The target is an anti-sigma factor antagonist from unclassified Candidatus Omnitrophota, possibly a single domain of the protein.

Target sequence: MKAREGKVNIKIEKINDNVIVKLEGELNMNYSNMLRETFKKILKDGNIKVLIDFEKVGFIDSSGIATLLEMFQNLEKVGGRMRLCHVNKRNIGVFEITKVHKLFGIFENREDALKGL

Starting nanobody (VHH), numbered sequentially along the chain: QVQLVESGGGSVQAGGSLRLSCAASGYTFEDQSMAWFRQAPGKGDERVAVILIEYGVTNYADSVKGRFTISQDNAKNTVYLQMNSLKPEDTALYYCASGDPFTLSDEYDNWGQGTQVTVSS

Predicted starting complex, target first:
């Protein structure tokens, strides 16, 4: 028996009206469910400006992309915004193949992603 | 099929308040996005407030932020628009809309017919 859920850490911080979600690990199907529940809590708390920080994300698959899309659509419907930062070259390819990179504002660093969020 | 009926409009002096109601009849209230729009004479439609019913999360147009509040009563399948500190520029036909939260922000499936709000100076 071992820690099957220890592969993803989700850390939340708030700067002004912006919620920053720092992801750590691999966003596969098991951890996408944890992220989805985190997003539901963020929405229920009334937050509509969200930055996802990928600095410590090694891998993301289609389930992770779908989870981001669900949150993006909820935020768009309410007039909020979701931005991403620190998406490495390996993971940017997954976004490009699925064409979702055109939907997300993807920034190299946190500071640029927060400007005008 | 959802039907939306607005009520609560009327005439009020500047600085006054009104509360609009939008009663929905139909099955899918809990997973809807609900919004209030207004159309002033000679102007296009403006979405003044929006709520995602499942989450209760809201947003507002800058023109009404701090003065208007959207809220919900799920037991009555109703959303409200509390309008405070009303200005003559708030004069408009106010109507509600509902739609799937996964569609574009200005695409709604159901629209009410509206209730007139007139703010005199």
């Amino acid at each position: 028996m071992k820690a099957r859920e220890g592969k993803v850490n989700i850390k939340i911080e708030k700067i002004n009206d912006n919620v920053i979600v720092k992801l750590e690990g691999e966003l596969n199907m098991n951890y996408s469910n944890m992220l989805r529940e985190t997003f539901k809590k963020i929405l229920k708390d009334g937050n509509i400006k969200v930055l996802i920080d990928f600095e410590k994300v090694g891998f993301i698959d289609s389930s992770g992309i779908a989870t981001l899309l669900e949150m993006f659509q909820n935020l768009e419907k309410v007039g909020g915004r979701m931005r991403l930062c620190h998406v490495n070259k390996r993971n940017i390819g997954v976004f490009e193949i699925t064409k979702v990179h055109k939907l997300f504002g993807i920034f190299e660093n946190r500071e640029d992603a927060l400007k005008g969020l | 099929q959802v039907q939306l009926v607005e009520s609560g409009g009327g005439s009020v002096q500047a600085g006054g308040s009104l509360r609009l109601s939008c009663a929905a009849s139909g099955y899918t209230f809990e997973d809807q996005s609900m919004a209030w729009f207004r159309q002033a004479p000679g102007k296009g439609d403006e979405r003044v407030a929006v709520i995602l019913i499942e989450y209760g999360v809201t947003n507002y147009a800058d023109s009404v932020k701090g003065r208007f509040t959207i809220s919900q009563d799920n037991a009555k399948n109703t959303v409200y628009l509390q309008m405070n500190s009303l200005k003559p520029e708030d004069t408009a036909l106010y109507y509600c809309a509902s739609g799937d939260p996964f569609t574009l922000s200005d695409e709604y499936d159901n629209w009410g017919q509206g209730t007139q709000v007139t703010v005199s100076s």

All structures and effects on binding reported here come from computational prediction, not from experiment.

For the binder mutant Val50Phe/Thr58Ser/Tyr108Leu, the model expects binding to fall. In the starting design, Val50 in CDR2 rests against target Val78, Thr58 grazes target Ile48 and Val78, and Tyr108 in CDR3 lies against target Lys77. The mutant cannot be placed reliably, so its contacts are unknown and the start remains the running best.

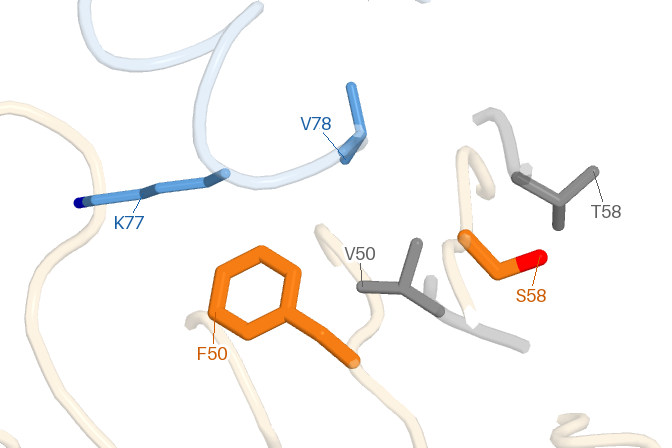
Val50Phe and Thr58Ser near target Lys77 and Val78, with old side chains in gray, new ones in orange and target residues in blue. Here and below, any dashes link polar atoms that lie close in one sampled model; the text counts only contacts that most of the models share.

With Ser33Tyr/Leu52Tyr, predicted binding deteriorates relative to the running best. Ser33 in CDR1 originally touches target Lys77, while Leu52 in CDR2 fits against target Asn74, Lys77 and Val78. Two added rings may crowd this shared patch, although the mutant's position is too uncertain to show a clash.

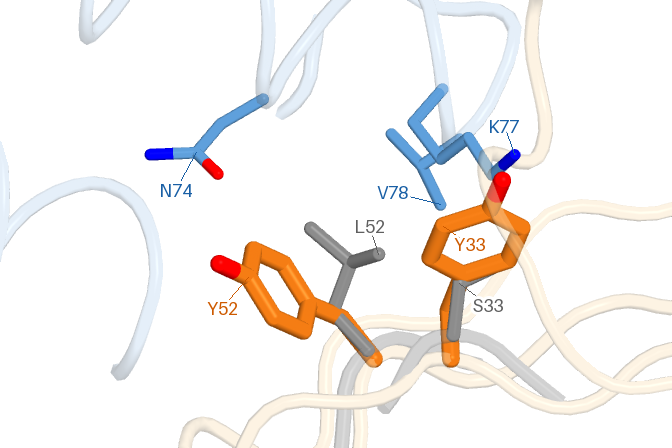
Leu52Tyr and Ser33Tyr overlaid on the earlier pose, with target Asn74, Lys77 and Val78.

The predicted outcome of Leu52Phe/Ser105Arg is a loss of binding. Position 52 again receives a ring, and Ser105 in CDR3, which only brushes target Glu76 and Lys77, becomes long and positively charged. No dependable complex emerges. Bulk at 52 or repulsion from the target lysine could each contribute.

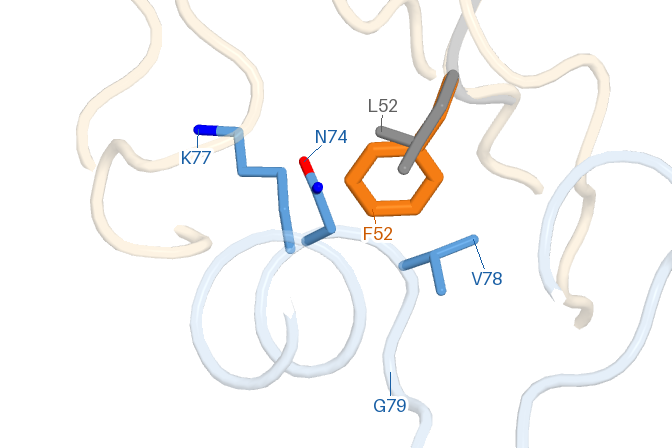
Leu52Phe overlaid on the earlier pose, with target Asn74, Lys77, Val78 and Gly79.

With Val50Ile/Tyr108Asp, the binder is expected to bind less tightly. Isoleucine adds just one carbon at the contact with target Val78, while aspartate removes the ring that lay against target Lys77. An acid could in principle pair with that lysine, but the model settles on no convincing arrangement.

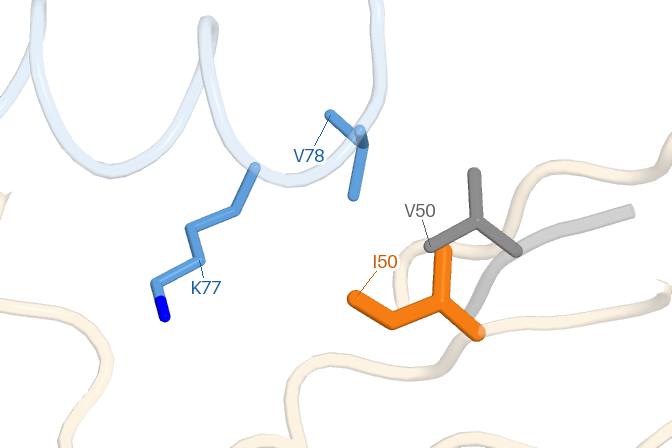
Val50Ile beside target Lys77 and Val78.

For Val50Phe/Pro101Thr/Ser105Glu, the model expects binding to fall. Besides enlarging the residue facing target Val78, this mutant alters two light CDR3 contacts: Pro101 with target Gln73, Asn74 and Lys77, and Ser105 with target Glu76 and Lys77. Losing the proline may also loosen the loop, but the unreliable pose leaves the cause open.

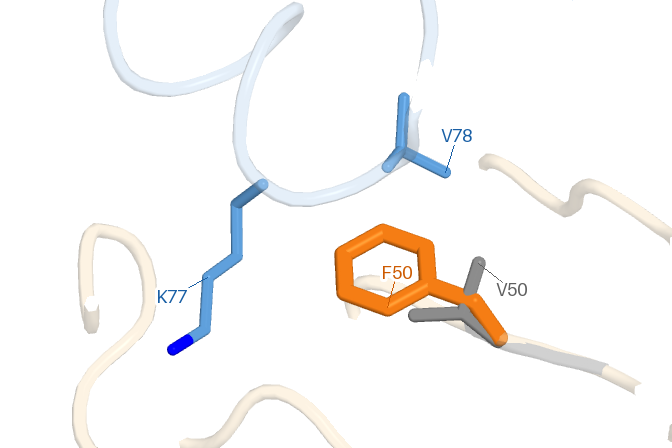
Val50Phe overlaid on the earlier pose, with target Lys77 and Val78.

With Val50Ile/Asp100Asn, predicted binding deteriorates. Both mutations are conservative: one slightly enlarges the side chain against target Val78, and the other neutralizes a CDR3 residue at the edge of target Lys77. Even so, the binder cannot be positioned with confidence. The recurrence of Val50Ile suggests little spare room at 50, though it is not tested alone.

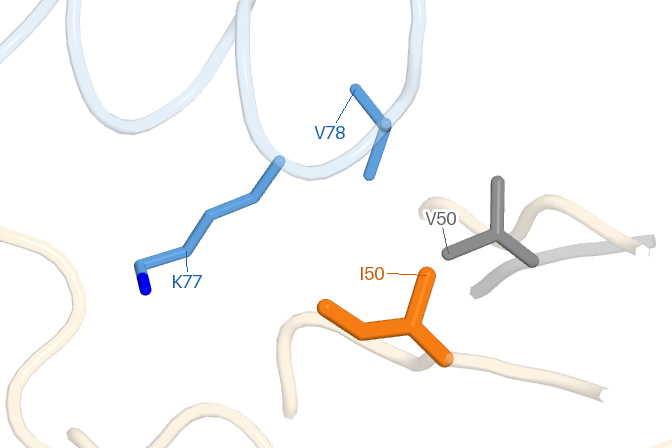
Val50Ile next to target Lys77 and Val78.

The computed outcome of Val50Trp/Asp100Glu/Glu107Ser is a loss of binding, again without a trustworthy pose. Tryptophan puts the largest side chain where valine met target Val78, and glutamate lengthens the acid near target Lys77. Glu107 in CDR3 bonded to that lysine through its backbone, which serine could also do. Crowding at 50 is a plausible but unproven cause.

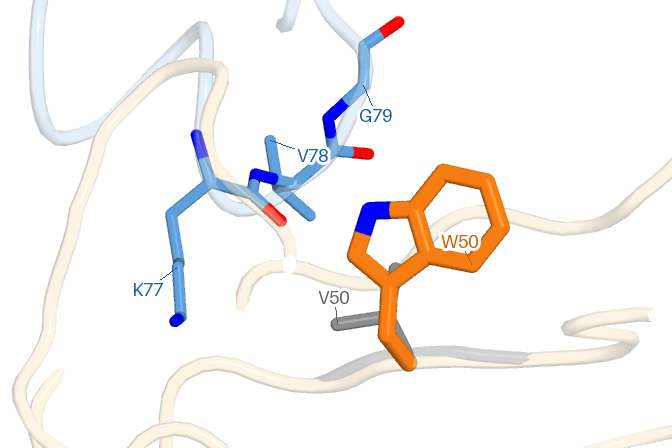
Val50Trp overlaid on the earlier pose, with target Lys77, Val78 and Gly79.

With Leu52Tyr/Thr58Ser/Phe102Tyr, the binder is expected to bind less tightly. Thr58 loses a methyl group, and Phe102 in CDR3, which skims target Glu70 and Gln73, gains a hydroxyl. The new contacts cannot be resolved. Like the earlier aromatic mutants at 52, this one suggests that a ring fits poorly against target Asn74, Lys77 and Val78.

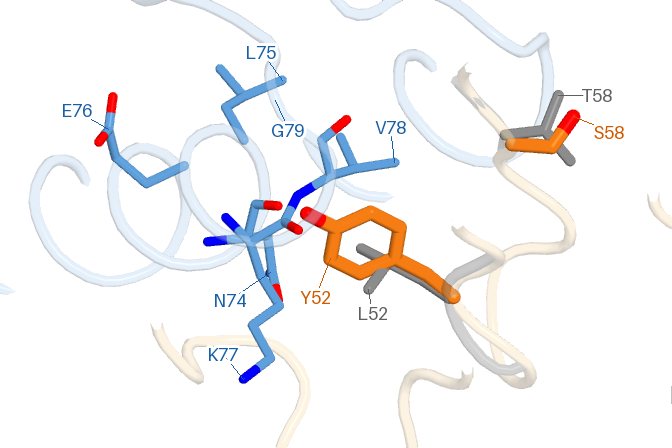
Leu52Tyr and Thr58Ser overlaid on the earlier pose, with target residues Asn74 through Gly79.

For Asp100Val/Phe102Asn, the model expects binding to rise, and this mutant becomes the running best. Val100 has no persistent target contact, and Asn102 trades the phenylalanine's light contacts with target Glu70 and Gln73 for a slight one with Lys77. Binder Pro101 now packs against that lysine, while Ser33 loses its packing and Thr103 its hydrogen bond there. These contacts do not readily explain the gain, which may reflect a change in CDR3 shape.

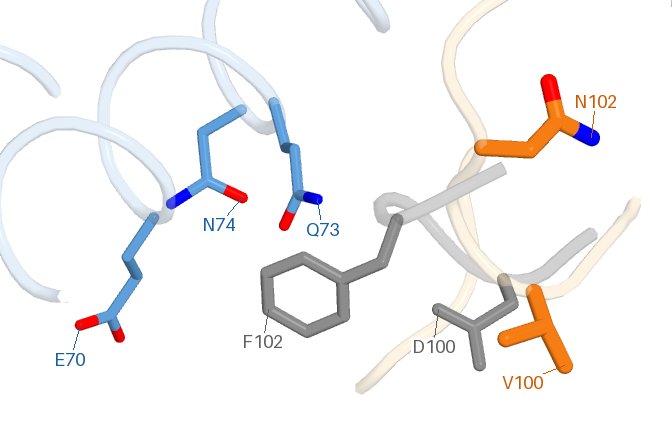
Phe102Asn and Asp100Val with target Glu70, Gln73 and Asn74.

With Leu52Ile/Pro101Ile, predicted binding deteriorates relative to the new running best, and the mutant is set aside. Ile52 keeps the leucine's contacts with target Asn74, Lys77 and Val78, but Ile101 loses the proline's packing against Lys77. Binder Val100 takes up that contact, and Thr103 hydrogen bonds to the backbone of target Glu76. Either the altered branching at 52 or a loop deprived of proline could account for the decline.

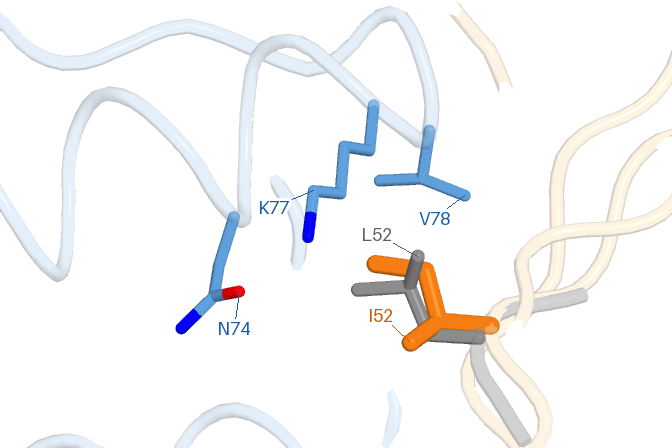
Leu52Ile against target Asn74, Lys77 and Val78.

The predicted outcome of Tyr55Phe/Thr103Ser is no real change in binding, so the running best stands. In CDR2, Phe55 covers target Lys40, Leu43 and Lys44 as tyrosine did, and Ser103 grazes target Glu76 as threonine did. The tyrosine hydroxyl appears dispensable, presumably because the ring does the packing against the leucine and the hydrocarbon stems of the lysines.

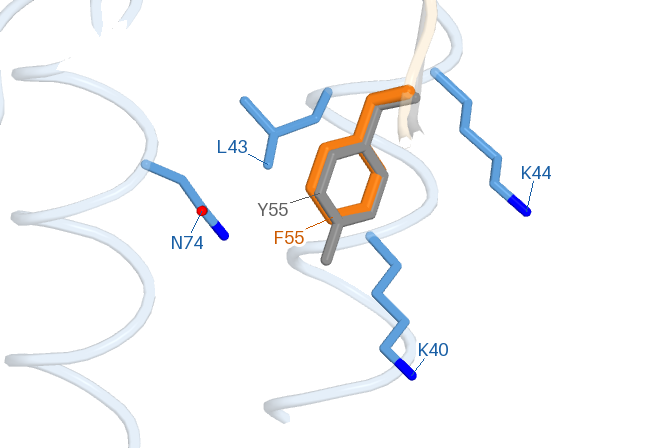
Tyr55Phe with target Lys40, Leu43, Lys44 and Asn74.

With Leu52Phe/Tyr55Asp/Ser105Tyr, the binder is expected to bind far less tightly, and no credible pose is found. Position 52 again becomes aromatic, while a short acid replaces the ring covering target Lys40, Leu43 and Lys44. Ser105 had no lasting target contact to lose. Disturbing two CDR2 packing sites at once may explain the size of the drop.

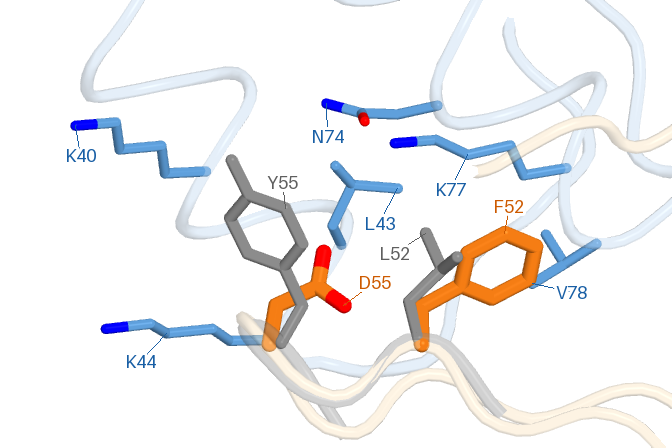
Tyr55Asp and Leu52Phe overlaid on the earlier pose, with target Lys40, Leu43, Lys44, Asn74, Lys77 and Val78.

For Ser33Ala/Val100Pro/Pro101Ile, the model expects binding to rise, and all three mutations are carried forward. Ala33 packs against target Lys77, which the serine only grazed. Pro100 lightly touches the same lysine, and Ile101 gives up the proline's packing there for a faint contact with target Asn74. Binder Leu104 gains packing against target Leu69, and the Glu107 backbone bonds to Lys77. Pro101Ile previously accompanied a predicted loss, so its effect may depend on context, such as a neighboring proline to brace the loop.

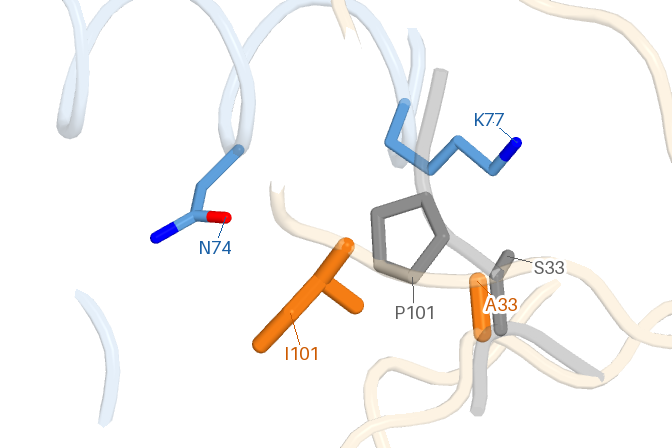
Pro101Ile and Ser33Ala with target Asn74 and Lys77.

With Thr58Ser/Gly99Gln, predicted binding improves, giving a new running best. Ser58 keeps a marginal contact with target Val78 and loses the one with Ile48. In CDR3, Gln99 supplies a side chain that packs along target Lys77, which glycine hardly reached. Binder Thr103 regains its hydrogen bond to this lysine, while Ala33's packing and Glu107's backbone bond disappear. Gln99 is the likelier contributor, although the two mutations are not separated.

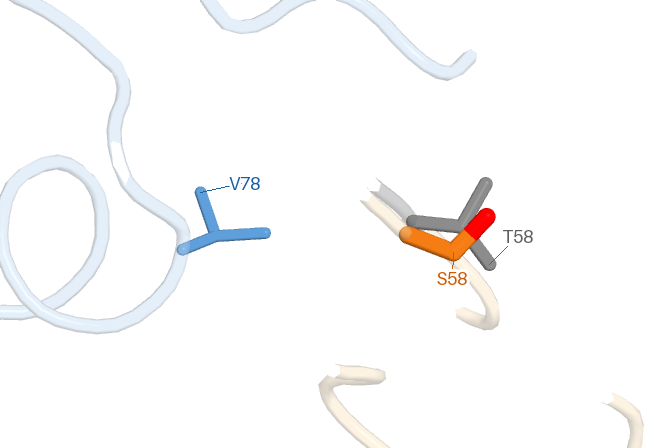
Thr58Ser beside target Val78.

The predicted outcome of Ser58Arg/Asn102Tyr is a loss of binding, and neither mutation is kept. In the running best, Asn102 has come to pack against target Glu70 and to hydrogen bond with target Asn74 through both backbone and side chain. Tyr102 merely brushes target Gln73, and Arg58 stays peripheral, near target Ile48 and Val78. Binder Pro100 loses its backbone bond to target Lys77, and Leu104 shifts from target Leu69 to Phe72. New Lys77 contacts from binder Leu52 and Gln99 apparently cannot replace the polar network.

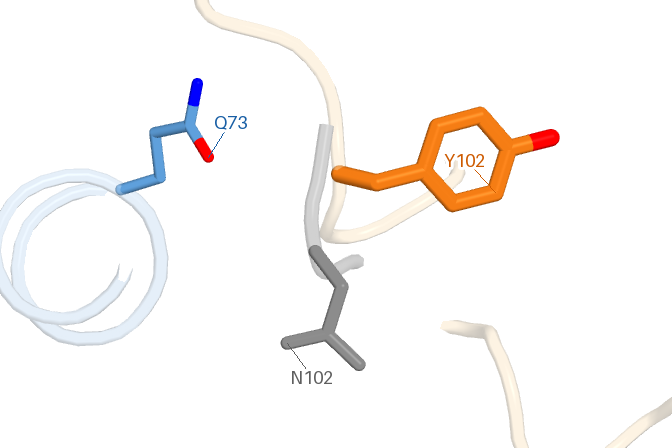
Asn102Tyr near target Gln73, with the previous binder overlaid on the new pose.

With Tyr55Glu/Ile101Val/Asp106Thr, the binder is expected to bind less tightly. Despite its complementary charge, Glu55 loses target Lys40 and Lys44, touching Leu43 and Asn74 instead. Thr106 in CDR3 gives up the aspartate's packing against target Lys77. Val101 packs against target Asn74 and makes a backbone bond to Lys77, but the hydrogen bonds from binder Pro100 and Asn102 vanish. Added contacts from binder Leu52 to target Lys77, and from binder Leu104 to target Phe72 and Leu103, seem insufficient to compensate.

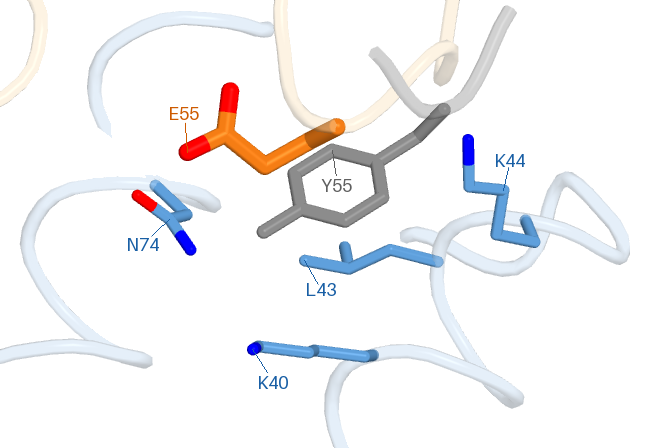
Tyr55Glu with target Lys40, Leu43, Lys44 and Asn74.

The best design overall is Ser33Ala/Thr58Ser/Gly99Gln/Asp100Pro/Pro101Ile/Phe102Asn. It is predicted to bind far better than the start, and its interface is modelled with confidence.

Final sequence: QVQLVESGGGSVQAGGSLRLSCAASGYTFEDQAMAWFRQAPGKGDERVAVILIEYGVSNYADSVKGRFTISQDNAKNTVYLQMNSLKPEDTALYYCASQPINTLSDEYDNWGQGTQVTVSS

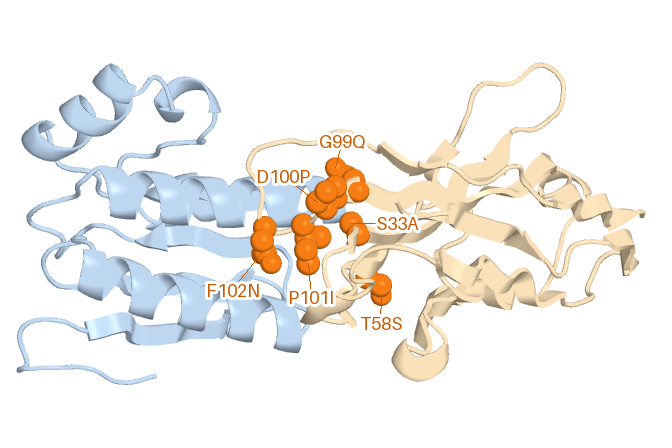
The whole final complex, with the target in pale blue, the binder in pale orange and side chains that differ from the start as orange spheres.

The predictions favor a binder that surrounds target Lys77 and covers the neighboring Val78. In CDR2, this means modest aliphatic side chains: Val50 against target Val78, Leu52 against Asn74 and Val78, and Val57 against Leu43, Gly46 and Val78. Position 55 suits an aromatic ring, tyrosine or phenylalanine, over target Lys40, Leu43 and Lys44. Binder Arg47 and Asn59, both left unmutated, hydrogen bond to the backbone of target Lys77 and Val78, respectively.

In CDR3, the favored arrangement has Gln99 and Asp106 packing along target Lys77, with hydrogen bonds to it from Thr103 and the backbones of Pro100 and Ser105. Position 102 suits a small polar amide that can bond to target Asn74, and Leu104 provides hydrophobic contact with target Leu69.

The predictions disfavor enlarging binder position 50, placing rings at 52, substituting acids at 55 and putting tyrosine at 102. Because every mutant combines several mutations, these preferences are inferences from patterns rather than isolated effects.